# Designing a minibinder for an arginine-rich, partly hydrophobic site

An arginine on a protein surface is an awkward partner. Its charged tip calls for carboxylates or other hydrogen-bond acceptors, its stem is greasy, and water competes for every polar contact. The site considered here, on a putative MerR family transcriptional regulator, mixed arginines with amide side chains and leucines, so a binder faced several kinds of chemistry at once. All structures and outcomes below were computed, and none was measured.

Target sequence: MANRDGAGRRLYAISVVAELVGTGQQNIRLYERRGLLTPERTDGGTRQYSESDLAVLRRIAELLDEGLNLAGVAKVLELEMDNARLRRQLQRARGRGASPGDGGSPQDSARAGHNDGDRPAEPTSEDVGT

Starting binder, 77 residues: PSIEELVEIFKSVMIEGDYEYLEEVDDFQEFVEYINAIYVAEGLQPLGITKEEMYELSAELMKIAKKRKAAKAAAAQ

Backbone model:
Amino acid sequence: MANRDGAGRRLYAISVVAELVGTGQQNIRLYERRGLLTPERTDGGTRQYSESDLAVLRRIAELLDEGLNLAGVAKVLELEMDNARLRRQLQRARGRGASPGDGGSPQDSARAGHNDGDRPAEPTSEDVGT
Amino acid sequence: PSIEELVEIFKSVMIEGDYEYLEEVDDFQEFVEYINAIYVAEGLQPLGITKEEMYELSAELMKIAKKRKAAKAAAAQ
């Protein structure tokens, strides 16, 4: 069972995440030490892993299985995060603009990278079991 | 590869964050598990390290980690 924080987000202990991903706890610690994920901490300092951390861990496992080493995994993850951010920025620009002006001075570039933005993590459709 | 060669390979792929963690690991089995995680994640399995070689490598790396920790303690004094 997942724990919940005050916002209702599911958080997992390392042992639970390890079972869910099928990866050893020391592998998860290695990935953290290599900067591939940054778990949240409780008030007592205990690390807890979010649903987005779980998605990252599954992605790491996939990329390693395809034959990348950890350095290659890190680069792919970085590019994927950048791509998602750029797509979100593009979607905001389209949502802003029913008007065909060149909105030439919105300071969107100045804000890029300050917030991750929350993911709408509500894709409840059944997963493909492959 | 010899144990000396394996040690040099692992030193070449380990980063400071690995040493910081390993310096605080007292349980040998936990230490071995972390070294094995590096082995897998760095794609070193074609080296064909046996279980016995993994334990020997880990013992040597543990000596290195303990020397690093002792040097830090002496410098802080």
């Amino acid at each position: 069972m997942a724990n919940r924080d005050g916002a209702g987000r599911r958080l997992y202990a390392i042992s639970v995440v390890a079972e869910l991903v099928g990866t050893g706890q020391q592998n998860i610690r290695l990935y953290e030490r290599r900067g591939l994920l940054t778990p949240e901490r409780t008030d007592g300092g205990t690390r807890q892993y979010s649903e987005s951390d779980l998605a990252v861990l599954r992605r790491i496992a996939e990329l390693l299985d395809e034959g990348l080493n950890l350095a290659g995994v890190a680069k792919v993850l970085e590019l994927e995060m950048d791509n998602a951010r750029l797509r979100r920025q593009l979607q905001r620009a389209r949502g802003r603009g029913a008007s065909p002006g060149d909105g030439g001075s919105p300071q969107d570039s100045a804000r890029a990278g300050h917030n991750d933005g929350d993911r709408p993590a509500e894709p409840t459709s059944e997963d493909v079991g492959t | 590869p010899s144990i000396e060669e394996l040690v040099e390979i692992f030193k070449s792929v380990m980063i400071e964050g690995d040493y910081e963690y390993l310096e605080e690991v007292d349980d040998f089995q936990e230490f071995v598990e972390y070294i094995n995680a590096i082995y897998v994640a760095e794609g070193l399995q074609p080296l064909g390290i046996t279980k016995e070689e993994m334990y020997e490598l880990s013992a040597e790396l543990m000596k290195i980690a303990k020397k690093r920790k002792a040097a830090k303690a002496a410098a802080a004094q």

The target presented Q26, N27, R29, L30, R33, R34, L64 and L70 on helices, with L68 and N69 in loops. The binder met them mainly through its second and third helices, with help from the end of helix 1 and the following loop. Each round edited the best design so far, called the template. Edited positions always belong to the binder.

## 1. V25->I

V25, in the loop after helix 2, had no lasting contact with the target. The V25->I variant was predicted to gain a great deal of affinity, and it became the template.

I25 made no lasting contact either, but elsewhere the binder's E20 gained a salt bridge to the target's R33. The extra methylene may have settled the loop and helped position helix 2, although the contacts do not show how.

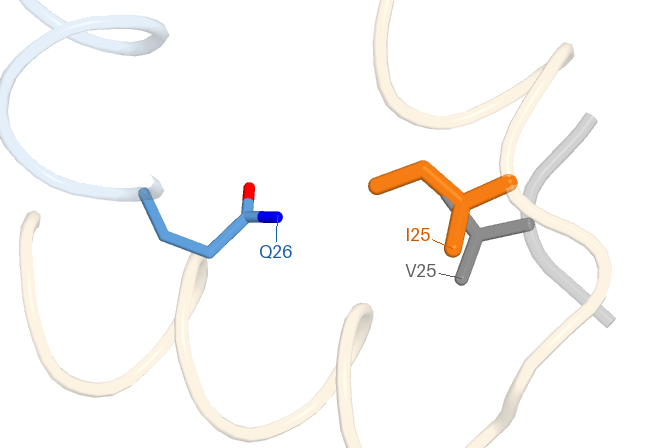
V25->I near the target's Q26, with the old side chain gray, the new one orange and target residues blue. Throughout, dashed lines are the polar contacts of just the one model drawn; the description keeps to bonds found in a majority of the models.

## 2. G17->S and N36->E

G17, in helix 2, hydrogen-bonded through its backbone to the target's R33. N36, in helix 3, had no persistent partner on the target. With both edits in place, the binder was predicted to bind far more loosely, and the template stayed.

The variant had no reliable bound arrangement, so no new contacts could be read. The added charge at 36 might have disturbed an already acidic helix, but the pair could not assign blame.

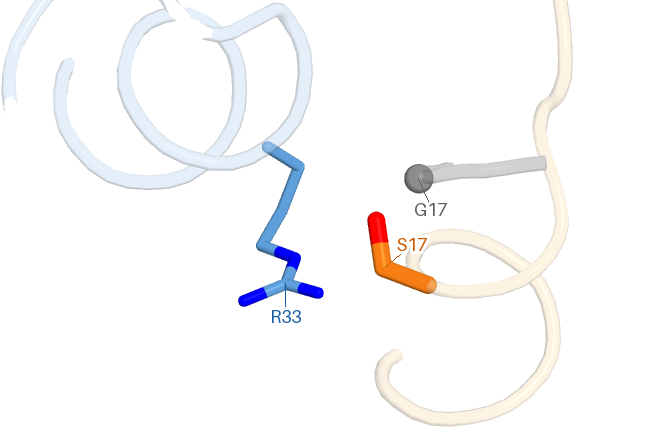
G17->S laid onto the template's pose, beside the target's R33.

## 3. Y34->F and A37->N

In helix 3, Y34 rested against the target's R29 and L30, and A37 against its N27. This pair was flagged for a large predicted loss of affinity and was dropped.

The complex could not be modelled with confidence. Phenylalanine kept the ring but lacked the hydroxyl, while asparagine put a larger, polar group where a methyl had fitted. Either could have upset the fit.

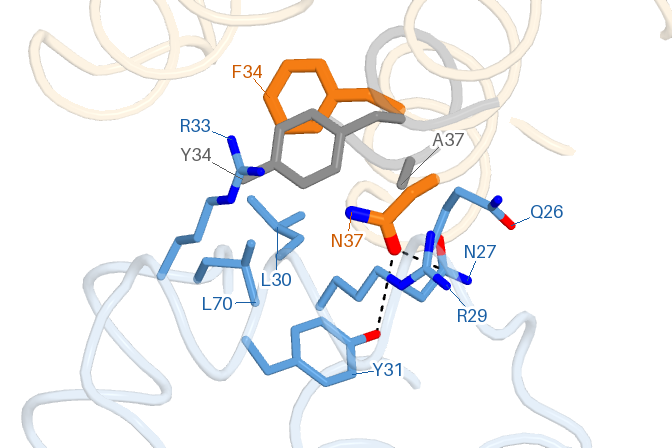
Y34->F and A37->N among the target's Q26, N27, R29, L30 and neighbors.

## 4. V13->I and A37->G

V13, in helix 1, made a backbone hydrogen bond to the target's R34, and A37 lay against the target's N27. As I read the prediction, these edits were a heavy loss for binding, and neither was kept.

No dependable pose emerged. Glycine removed the methyl facing N27 and tends to loosen helices. Isoleucine could in principle preserve a backbone bond, though its bulk might have shifted helix 1.

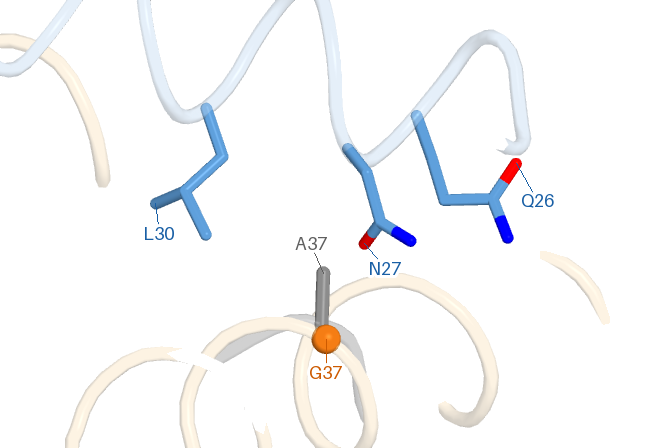
A37->G with the target's Q26, N27 and L30.

## 5. Y21->N and A41->L

In the template, Y21 of helix 2 hydrogen-bonded to the target's Q26 and R29 and leaned on both, as well as on R33. A41, in helix 3, touched the target's L70. The variant was expected to lose much of its affinity and was set aside.

Its placement was uncertain. Asparagine can hydrogen-bond, but probably lacked tyrosine's reach and broad face, and leucine may have been too bulky beside L70.

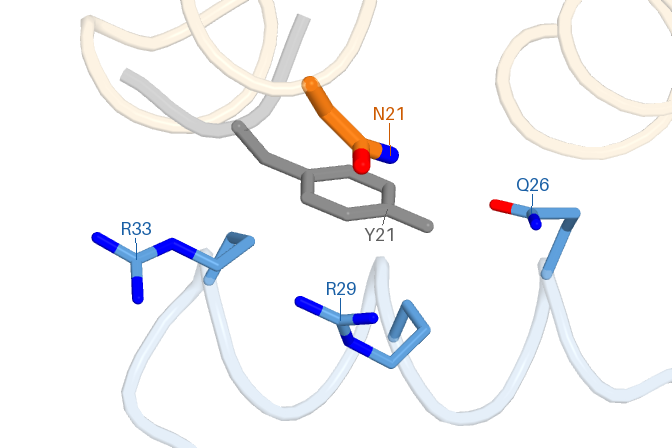
Y21->N overlaid on the template's pose, with the target's Q26, R29 and R33.

## 6. D18->Q and E30->I

D18, in helix 2, lay against the target's R34 and formed a salt bridge with it. E30, in helix 3, only grazed the target's Q26. Once edited, the binder was predicted to hold the target far more weakly, so the template stood.

No trustworthy complex resulted. Both edits removed negative charge facing a positive site, and glutamine could not replace the ion pair, a plausible cause.

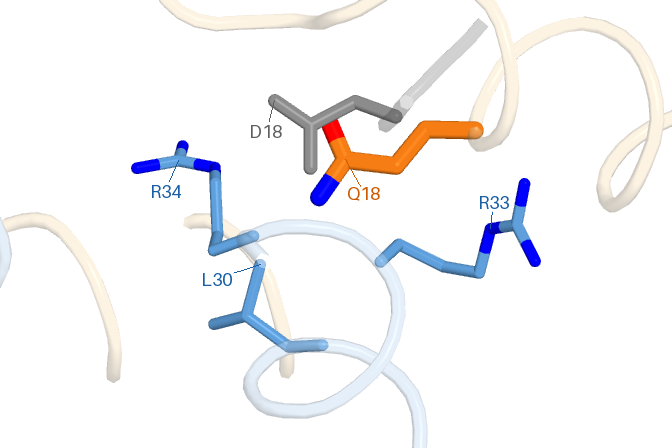
D18->Q placed on the template's pose, near the target's L30, R33 and R34.

## 7. I25->K and E42->L

The loop residue I25 had no regular contact with the target, while E42, in helix 3, formed a salt bridge with the target's R34. The computed flag was a steep fall in affinity, and the edits were discarded.

The binder found no convincing position. Leucine could not pair with R34, and lysine both added positive charge and replaced the isoleucine that had helped in round 1.

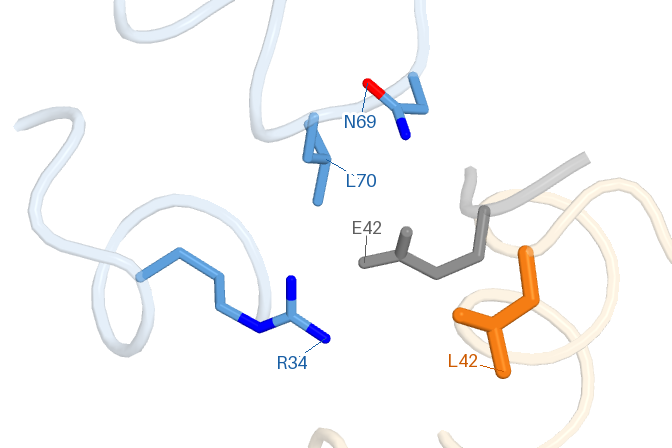
E42->L superimposed on the template's pose, with the target's R34, N69 and L70.

## 8. E33->A and A37->S

These helix 3 residues touched the target's amides, E33 against Q26 and A37 against N27. I read the modelled result as a major loss for binding, which left the template unchanged.

There was no credible pose to inspect. Alanine probably fell short of Q26, while serine made a small nonpolar contact polar and may have weakened the helix.

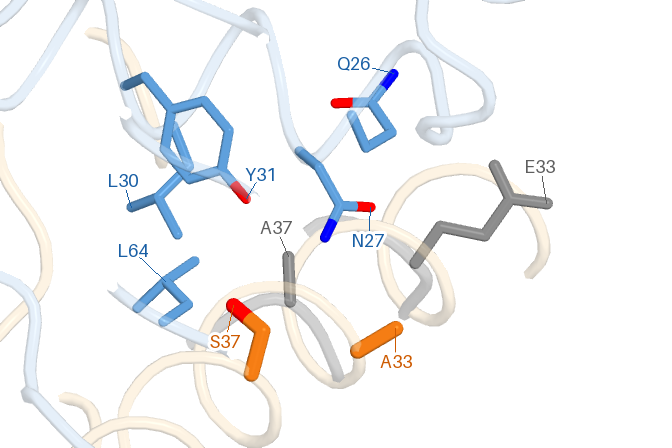
E33->A and A37->S laid onto the template's pose, near the target's Q26, N27 and L30.

## 9. D18->Q and Y21->V

In helix 2, D18 paired with the target's R34, and Y21 engaged the target's Q26, R29 and R33. This variant was predicted to lose affinity sharply and was not retained.

Its docking was unresolved. Valine offered neither ring nor hydroxyl, and glutamine no charge, so the helix may have lost its hold in both places.

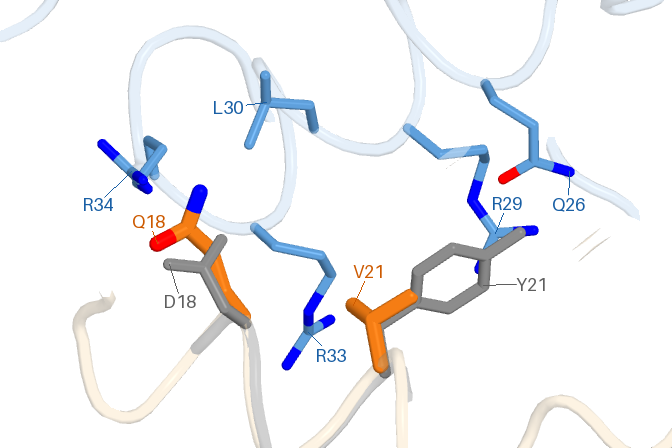
D18->Q and Y21->V on the template's pose, with the target's Q26, R29, R33 and R34.

## 10. I38->N and E42->Q

I38, in helix 3, sat against the target's L30, and E42, a turn further along, paired with the target's R34. With these amides introduced, the binder was expected to bind much less tightly, and the template remained.

The model gave no firm placement. Asparagine is a poor partner for leucine, and glutamine retained glutamate's shape without its charge. Their separate costs were unknown.

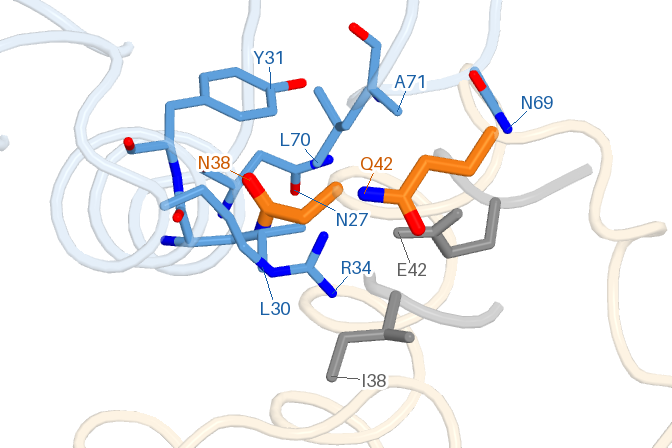
I38->N and E42->Q overlaid on the template's pose, near the target's L30, R34 and L70.

## 11. D18->N and A37->R

D18 formed its salt bridge with the target's R34, and A37 fitted against the target's N27. The pair drew a flag for severe predicted loss of affinity and went no further.

No bound geometry could be trusted. Asparagine neutralized position 18, while arginine brought bulk and a positive charge that the target's arginines may have repelled.

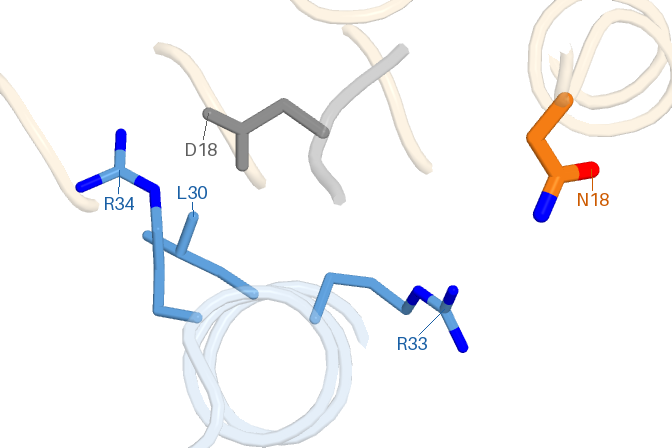
D18->N set on the template's pose, beside the target's L30, R33 and R34.

## 12. D18->A and E42->T

D18 and E42 reached the target's R34 from different helices, each through a salt bridge. To my eye, the prediction was a large loss for binding, and the template was kept.

The complex was poorly defined. Neither alanine nor threonine could balance R34's charge, which suggested that this arginine needed acidic partners, without showing which mattered more.

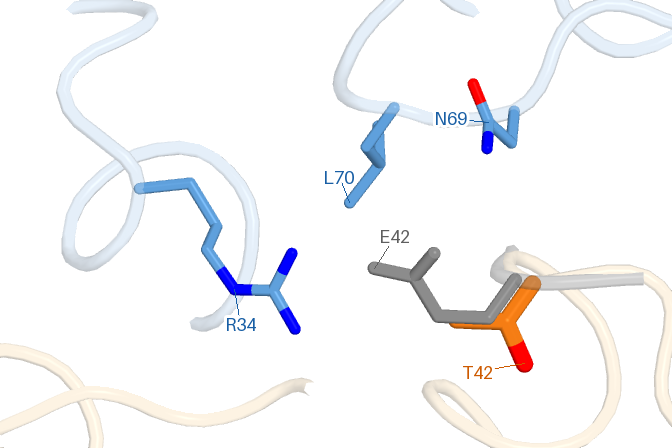
E42->T laid onto the template's pose, with the target's R34, N69 and L70.

## 13. M14->L

M14, in the loop after helix 1, just brushed the target's R34. The M14->L variant was predicted to lose a great deal of affinity and was rejected.

It yielded no reliable pose, which so marginal a contact does not explain. Leucine's particular shape may have disturbed the loop, whose neighboring V13 and I15 both engaged the target's R34.

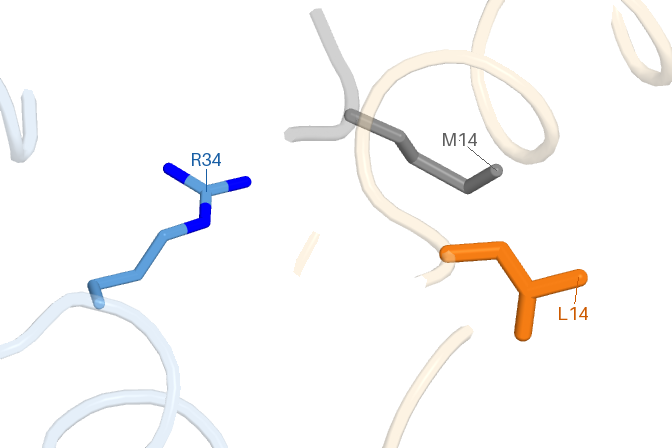
M14->L superimposed on the template's pose, next to the target's R34.

## 14. E20->L and E33->A

E20, in helix 2, held a salt bridge to the target's R33, while the binder's E33 rested on the target's Q26. With both replaced, the binder was predicted to bind far more loosely, so neither edit carried forward.

The binding mode was uncertain. Leucine ruled out the ion pair gained in round 1, a likely cost, but the alanine could also have contributed.

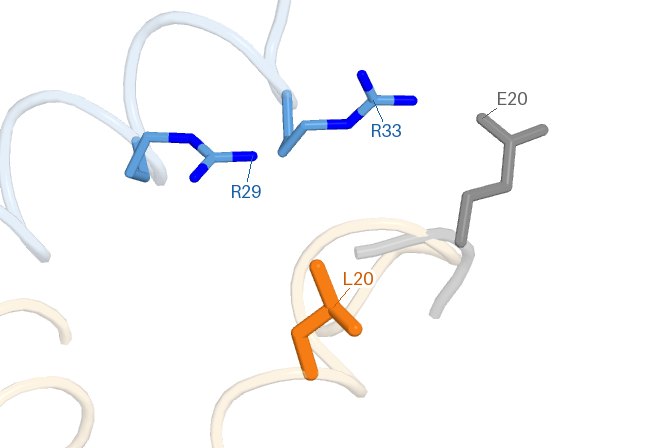
E20->L placed on the template's pose, with the target's R29 and R33.

## 15. E30->D and S58->A

E30 lightly touched the target's Q26, and S58, in helix 4, had no sustained contact with the target. These edits were flagged for a predicted gain in affinity and entered the template.

D30 still only grazed Q26, and A58 made no lasting contact, so the interface did not explain the gain. Aspartate kept the charge on a shorter side chain, and alanine may have steadied helix 4. Neither was tested alone.

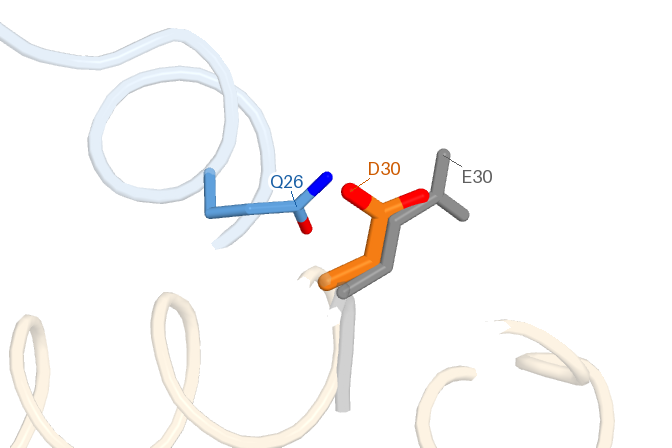
E30->D beside the target's Q26.

## 16. Y21->D and E33->S

Y21 hydrogen-bonded to the target's Q26 and R29 and lay along its R33, while the binder's E33 also touched Q26. I took the computed outcome as a deep loss for binding, and the template did not change.

No convincing complex formed in the model. An acid near arginines might seem attractive, but aspartate probably could not cover the surface that tyrosine had. Serine also shortened the other side chain facing Q26.

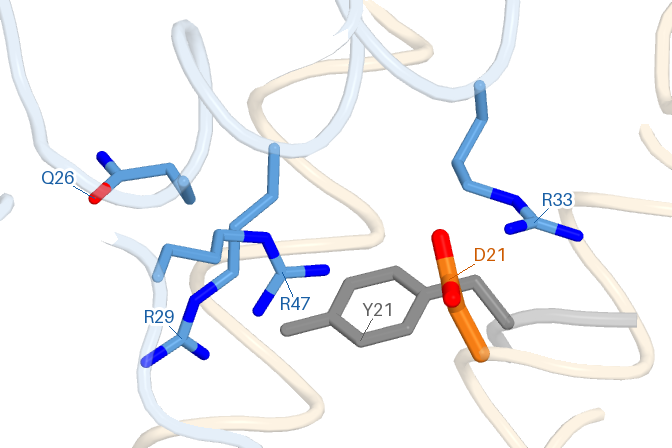
Y21->D with the target's Q26, R29, R33 and R47.

## 17. M14->I and G17->S

M14 skimmed the target's R34, and G17 made a backbone hydrogen bond to the target's R33. The variant was predicted to gain affinity, and it became the template.

I14 remained in marginal contact with R34. S17 kept the backbone bond, added hydrogen bonding to R33, including to its main chain, and nestled against it. A small hydroxyl side chain plausibly suited this close approach, though it could not take sole credit.

Serine had also been part of the loss in round 2, so its companion edit or the template evidently mattered. Likewise, the contacts did not explain why isoleucine was accommodated at 14 when leucine had not been.

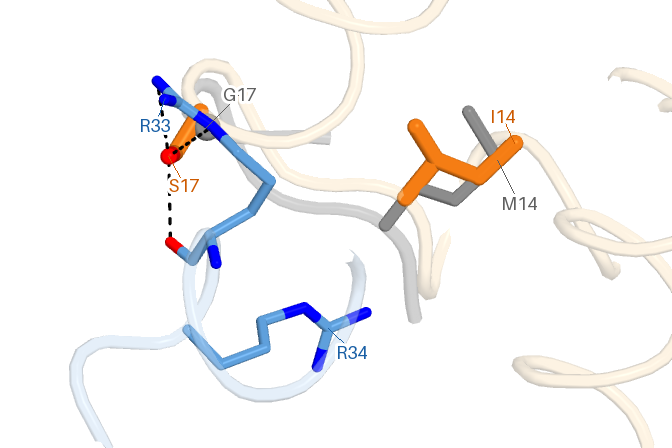
M14->I and G17->S with the target's R33 and R34.

## 18. E33->M and A41->V

The binder's E33 lay against the target's Q26. A41 touched the target's L70, and their backbones were hydrogen-bonded. With these edits, the binder was predicted to bind more loosely, and the template was retained.

M33 still met Q26. V41 kept the backbone bond and touched the target's L30 and L64 as well as L70. Wider hydrophobic contact therefore did not guarantee improvement. Beta-branched valine may have strained the helix, or losing the charge at 33 may have outweighed any benefit.

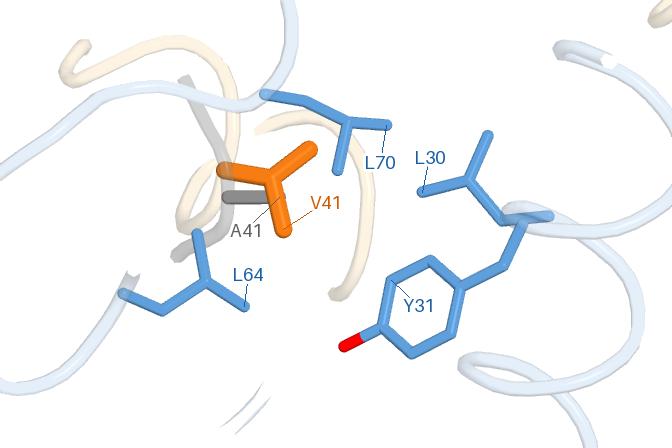
A41->V among the target's L30, Y31, L64 and L70.

## What this target wants

The best design came from round 17 and carried M14->I, G17->S, V25->I, E30->D and S58->A. It had a confidently modelled interface and was predicted to bind far better than the start.

Final binder: PSIEELVEIFKSVIIESDYEYLEEIDDFQDFVEYINAIYVAEGLQPLGITKEEMYELAAELMKIAKKRKAAKAAAAQ

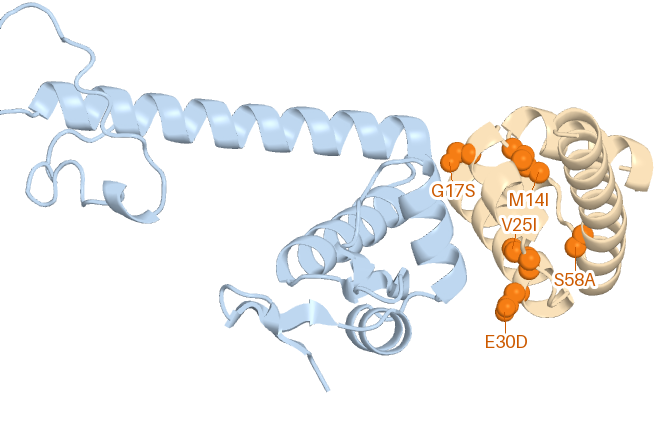
The final complex, with the target pale blue, the binder pale orange and side chains that differ from the start as orange spheres.

The predictions favored acids facing the target's arginines: the binder's D18 and E42 for R34, and E20 for R33. The backbone of V13 and the nonpolar I15 also engaged R34, while the small, polar S17 met R33. The binder's tyrosines supplied broad surfaces, Y21 for the target's Q26, R29 and R33, and Y34 for its Q26, R29 and L30.

Along helix 3, the favored design kept E33 against the target's Q26, hydrophobic I38 against its L30, and small alanines at 37 and 41 against its N27 and L70. At the margins, isoleucine at 25 was the only benefit traced to a single edit.

The predictions argued against neutralizing the salt-bridging acids, replacing the tyrosines or E33, making 38 polar, changing either interface alanine, or putting leucine at 14. Apart from the leucine, these warnings came from paired edits, so they are safest as advice about the whole pattern of acids, rings and small, close-fitting side chains.